# A minibinder for a TetR-family regulator

The target is a TetR-family transcriptional regulator from Algoriphagus.

Target sequence: MEKLSDKKTSIFDSALELINEHGFHGCPISQVAKNAGVAAGTIYTYFQSKDELILGLFEYASQQIKNFVSSKDDRKLNFEERFFNYWRNLSEFYFKNPSIHGFYDQFLNSPFNSEENQNKPNIWHEWCYSFFEMGVEEGAIKKINPVILSIMVNTNVNSIVKVRKSFGKKLAKNNLDLEEIPNLIWAGIKK

Starting binder: SSMSDSEKVMALLIILNIGLDILSAASDDDDDDDDDEDSEEEKLGFRLIRFALRKLKDFFEQQQ

The two are predicted to dock like this:
């Protein structure tokens, strides 16, 4: 059973803030410690390096996303309903948790997301692959690689949340309604 | 030689994603400009999204 201490949580929260404000280069261990209210030596009892802290934070973020989305997935529903629930719940998580969303997005586009790390199991990504695999196996969606489906859908949710946060007025000015996008994606992938 | 309907739909979904990604990346240059003028990246992003959405809607409406 993994133990998460109050200090470890404070360290993660400090790192989330710094990375969101300044990127990965603006997250030195000394500043993480200062903002978390701990000595720098305390951080090294949990993480041997900044890279380990960032990788641990990625696993923590993945667990939070997975827990929220999976807890709201009702497997008694048909897959179409489960797909729209998946879309809505992932979007809601990102809106409600901007620090985790911002870190997760930056991590995926960073050198920390190396080829070696991409080959390691990730609890959120594995759940997503299984989810779309069920849709293919039930014959609800086209026979597309579930990894590709997961990436396509998740990338669209991620980008839409970012665009809505930054361009709300410009979306209205340009007469763009992003609410129809999940319906169009469903229409494109359904069998 | 011509693209199947399924291939056309997937291409339009890719164009939609590219437009969204361009627009989302443009938000990282976010000095609040007082003048409301879209950057060239923003203009491209909006054009791609509008194009893809219109074509996808037209495609699915024609199948009724």
């Amino acid at each position: 059973m993994e133990k998460l201490s109050d200090k470890k949580t404070s360290i993660f929260d400090s790192a989330l803030e710094l990375i969101n404000e300044h990127g990965f280069h603006g997250c030195p261990i000394s500043q993480v410690a200062k903002n978390a209210g701990v000595a720098a030596g305390t951080i090294y009892t949990y993480f041997q390096s900044k890279d380990e802290l960032i990788l641990g934070l990625f696993e923590y973020a993945s667990q939070q996303i997975k827990n929220f989305v999976s807890s709201k997935d009702d497997r008694k529903l048909n897959f179409e309903e489960r797909f729209f629930n998946y879309w809505r719940n992932l979007s809601e998580f990102y809106f409600k948790n901007p620090s985790i969303h911002g870190f997760y997005d930056q991590f995926l586009n960073s050198p920390f997301n190396s080829e070696e790390n991409q080959n390691k199991p990730n609890i959120w990504h594995e759940w997503c692959y299984s989810f779309f695999e069920m849709g293919v196996e039930e014959g609800a969606i086209k026979k597309i690689n579930p990894v590709i489906l997961s990436i396509m859908v998740n990338t669209n949710v991620n980008s839409i949340v970012k665009v809505r946060k930054s361009f709300g007025k410009k979306l209205a000015k340009n007469n763009l309604d992003l609410e129809e996008i999940p319906n169009l994606i469903w229409a494109g992938i359904k069998k | 030689s011509s693209m199947s309907d399924s291939e056309k739909v997937m291409a339009l979904l890719i164009i939609l994603n590219i437009g969204l990604d361009i627009l989302s990346a443009a938000s990282d240059d976010d000095d609040d400009d007082d003048d409301d003028e879209d950057s060239e990246e923003e203009k491209l992003g909006f054009r791609l999204i509008r194009f893809a959405l219109r074509k996808l809607k037209d495609f699915f409406e024609q199948q009724q």

All structures and outcomes described here are computed predictions, and none has been measured in an experiment.

## Helix 1 beside target K162

The binder mutation S24E is predicted to destabilize the complex relative to the starting design, which remains the running best. The original serine rests against target K162. A glutamate could in principle pair with that lysine, but the variant has no reliable pose to show such a pairing. One possibility is that the site is too enclosed to keep a charge hydrated.

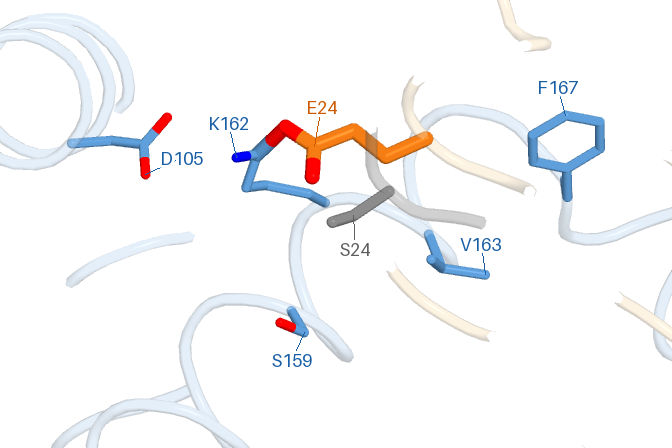
Binder S24E is shown with the old side chain in gray, the new one in orange, and target residues, including S159, K162 and V163, in blue. Each close-up shows one of several predicted models, with close polar atoms joined by dashes; the text follows the consensus of the predictions, so the two can differ.

With the opposite charge, S24R, the prediction is also a less stable complex. The small serine beside target K162 gives way to a long cation whose placement is uncertain. Repulsion from the lysine cannot account for both variants, so a simpler inference is that this position tolerates charge of either sign poorly.

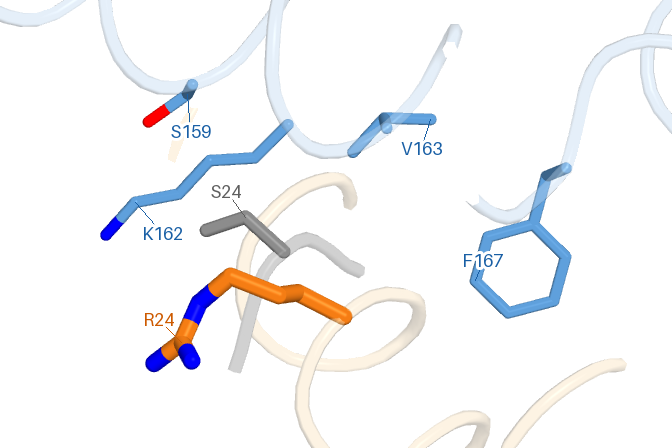
Binder S24R is shown with target S159, K162, V163 and F167.

## Helix 2 beside target K170 and L176

F46Y is predicted to destabilize the complex. In the running best, this helix 2 phenylalanine lies against target K170, N174 and L176. Tyrosine adds only a hydroxyl, which may lack room or a hydrogen-bond partner, although the modelled variant is too uncertain to tell.

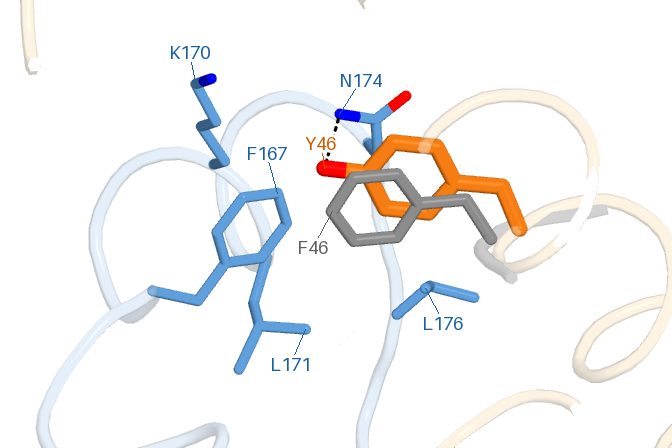
Binder F46Y appears among target F167, K170, L171, N174 and L176.

## The N-terminal turns and middle of helix 1

Near the start of helix 1, V9N lowers the predicted stability of the complex. The valine only grazes target G188, whereas the asparagine sits against it, so the contacts do not explain the loss. The cost may come from partly burying a polar amide.

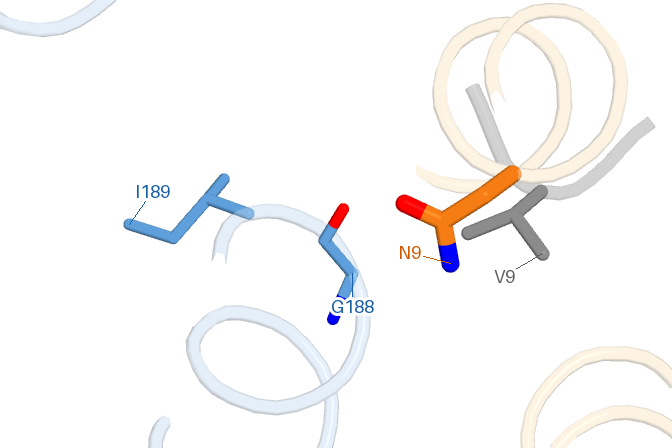
Binder V9N is drawn beside target G188 and I189.

L20H, in the middle of the helix, is predicted to destabilize the complex severely. The leucine nestles against target I160 and L178, both aliphatic. No dependable arrangement emerges for the histidine, but a rigid, polar ring is plausibly a poor match for this greasy surface.

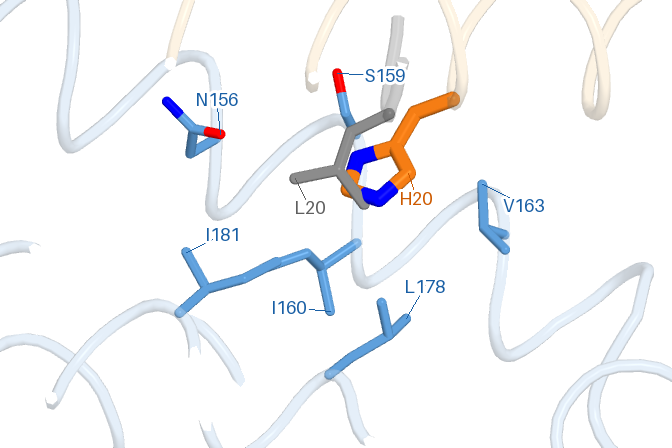
Binder L20H is shown with nearby target residues, including I160, V163 and L178.

A large predicted destabilization also follows from L20K. Where the lysine would sit is unresolved. Taking over the leucine's contacts with target I160 and L178 would probably mean stripping water from a charged amine, with little in return.

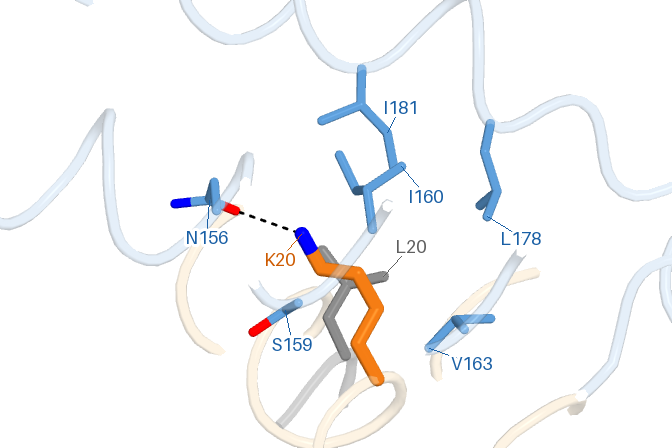
Binder L20K appears with target residues that include I160, L178 and I181.

At the N-terminal end of helix 1, S6R is predicted to make the complex less stable. The serine makes only glancing contact with target K142, and the variant cannot be positioned with confidence. Repulsion between the arginine and that lysine is a possible cause.

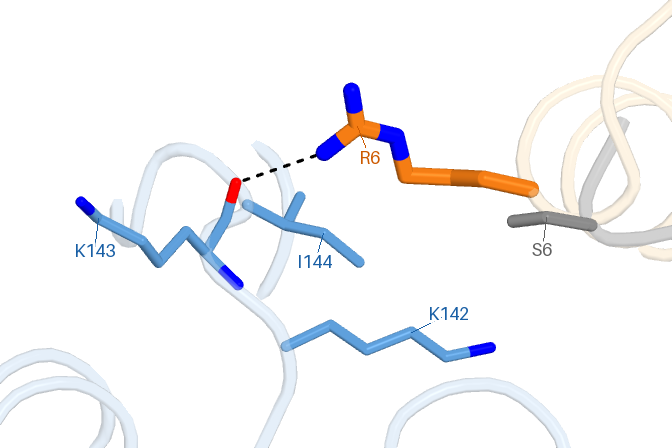
Binder S6R is drawn near target K142, K143 and I144.

The mutation L20I is predicted to destabilize the complex, though less than histidine or lysine at the same position. Its pose is uncertain, so the fate of the contacts with target I160 and L178 is unknown. Together these variants suggest that hydrophobicity matters most here and that shape also counts: isoleucine branches closer to the backbone and may not reach where leucine does.

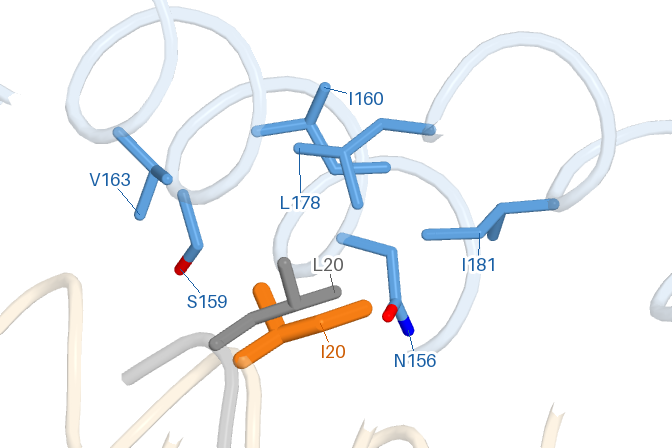
Binder L20I is shown with target residues including S159, I160, V163 and L178.

One helical turn along, L23E sharply reduces the predicted stability of the complex. The leucine covers target V163 and F167, while the glutamate variant yields no trustworthy geometry. A carboxylate is probably ill suited to a patch formed by a valine and an aromatic ring.

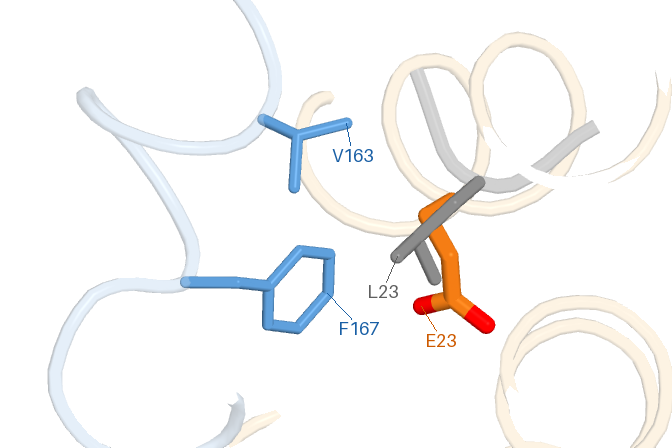
Binder L23E appears next to target V163 and F167.

## Helix 2 along target N174 to L184

R50W is predicted to destabilize the complex. The binder's arginine both hydrogen-bonds to target N174 and leans on target L176. The tryptophan's contacts cannot be assigned, but its bulky, rigid ring may be unable to do both jobs as a flexible chain with a polar tip can.

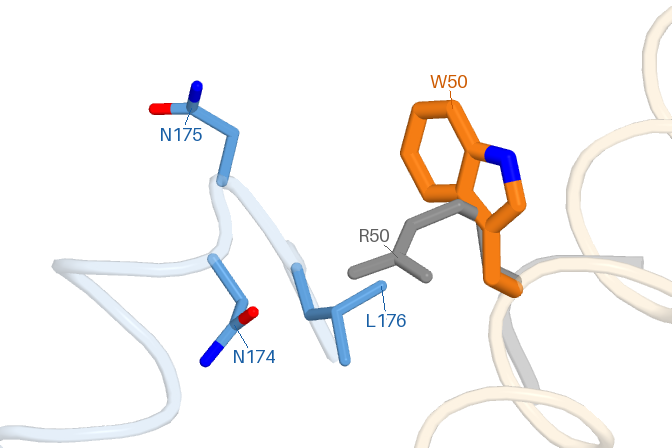
Binder R50W is shown with target N174, N175 and L176.

For K57Y, the prediction is a less stable complex, so the starting design is still the running best. The lysine forms a salt bridge with target E180 and lies along target L184. Tyrosine gives up the salt bridge and only skims L184, and these losses together are the likely explanation.

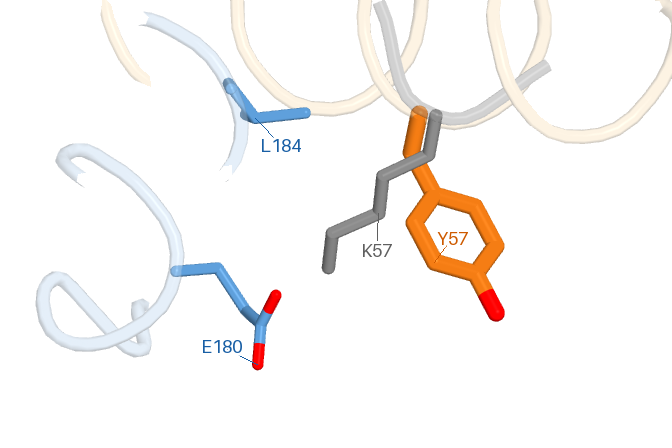
Binder K57Y is drawn with target E180 and L184.

## Helix 1 beside target I185

L13F is predicted to stabilize the complex, and this variant becomes the running best. Where the leucine contacts target I185 alone, the phenylalanine reaches target M152 and L184 as well. The larger ring appears to cover hydrophobic surface that leucine leaves unused. Elsewhere, binder L20 gains contact with target S159 and binder F46 with target F167, so small adjustments across the interface may contribute.

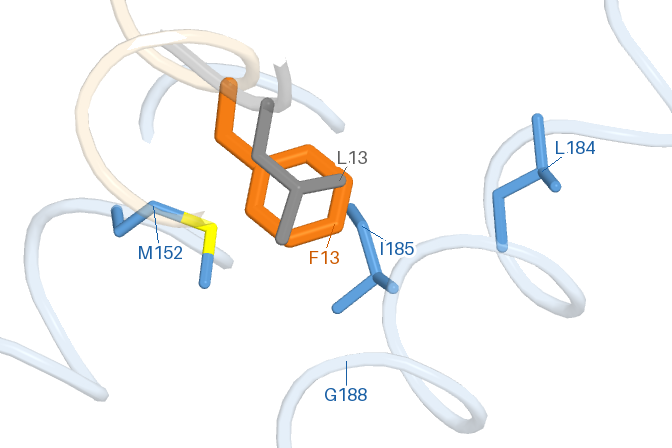
Binder L13F appears among target M152, L184, I185 and G188.

## The binder's acidic loop

Added to the L13F design, D34E leaves predicted stability essentially unchanged and is not carried forward. The aspartate has no persistent partner on the target, whereas the longer glutamate forms a salt bridge with target K169 and a backbone hydrogen bond with target K173. These contacts bring no clear benefit, perhaps because water competes for them and ordering a flexible loop has a cost.

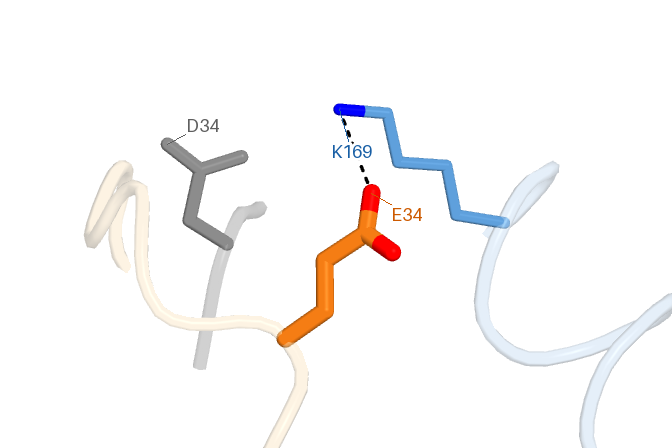
Binder D34E is shown with target K169.

## Helix 1 facing target S159 to V163

S24I, made in the L13F design, is predicted to stabilize the complex greatly and joins L13F in the running best. The serine touches only target K162, while the isoleucine fits against target S159, K162 and V163. Given the results for glutamate and arginine, the site seems to favor a nonpolar group that can meet the valine and the hydrocarbon part of the lysine.

The surrounding contacts shift too. Binder L20 leaves target I160 and L178 for V163, and binder D21 loses a hydrogen bond to target S159. In the loop, binder D36 gains a backbone hydrogen bond to target K173, and binder D38 a hydrogen bond to target N174. The improvement may therefore reflect some reseating of the binder as well as local packing.

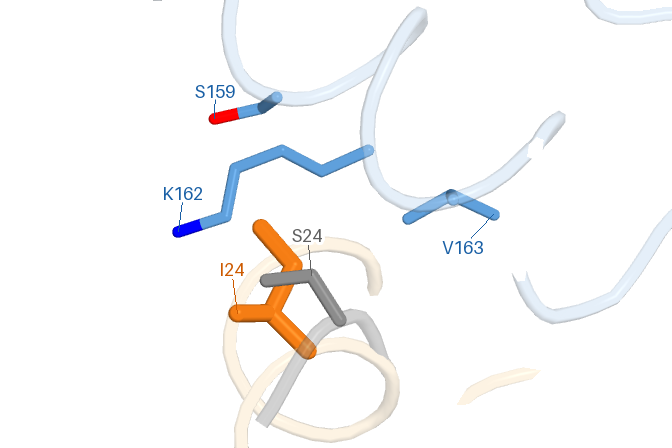
Binder S24I is drawn with target S159, K162 and V163.

## The loop between the binder's helices

In the design carrying L13F and S24I, D34E makes no appreciable difference to predicted stability, and the aspartate stays. This time neither side chain holds a lasting contact with the target. The glutamate's earlier salt bridge does not recur, which supports reading it as incidental.

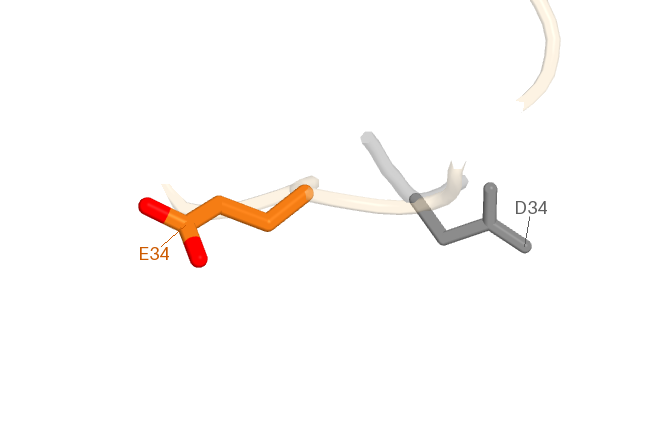
Binder D34E is shown with no target residue near enough to be drawn.

## The whole interface

The best design overall carries L13F and S24I. It is predicted to form a much more stable complex than the starting design, and its interface is modelled with confidence.

Final binder: SSMSDSEKVMALFIILNIGLDILIAASDDDDDDDDDEDSEEEKLGFRLIRFALRKLKDFFEQQQ

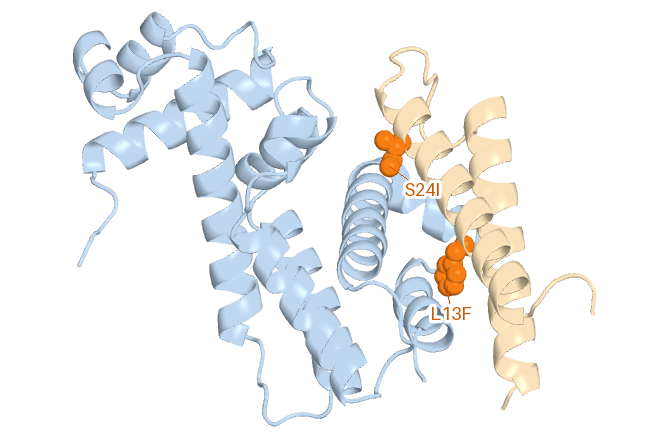
The final complex is shown with the target in pale blue, the binder in pale orange, and the side chains changed by L13F and S24I as orange spheres.

The predictions favor a continuous nonpolar face on binder helix 1. Position 13 suits an aromatic ring, which in the final model lies on target L184 and I185. Position 20 prefers leucine to every alternative tried and ends up against target S159 and V163. Binder L23 covers target V163 and F167, and position 24 does best with the aliphatic isoleucine, even though target K162 is its neighbor. Binder L16, never varied, extends this face to target I181.

On helix 2, the predictions favor keeping F46 against target K170, N174 and L176, along with long charged residues that combine packing with a polar bond. Binder R50 lies on target L176 and bonds to the backbone of N174, while binder K57 lies on target L184 and pairs with E180. Binder I49, L53, L56 and F60 add hydrophobic contacts, and binder D38 and E42 form salt bridges with target K170, though no variant tests these positions.

The predictions argue against charge at binder positions 20, 23 and 24, added polarity at 9 and 46, arginine at 6, and the aromatic replacements tried at 50 and 57. Lengthening the acidic side chain at loop position 34 offers no evident gain. What they favor is larger hydrophobic side chains at positions 13 and 24, where helix 1 already meets the target, with the polar contacts of helix 2 left in place.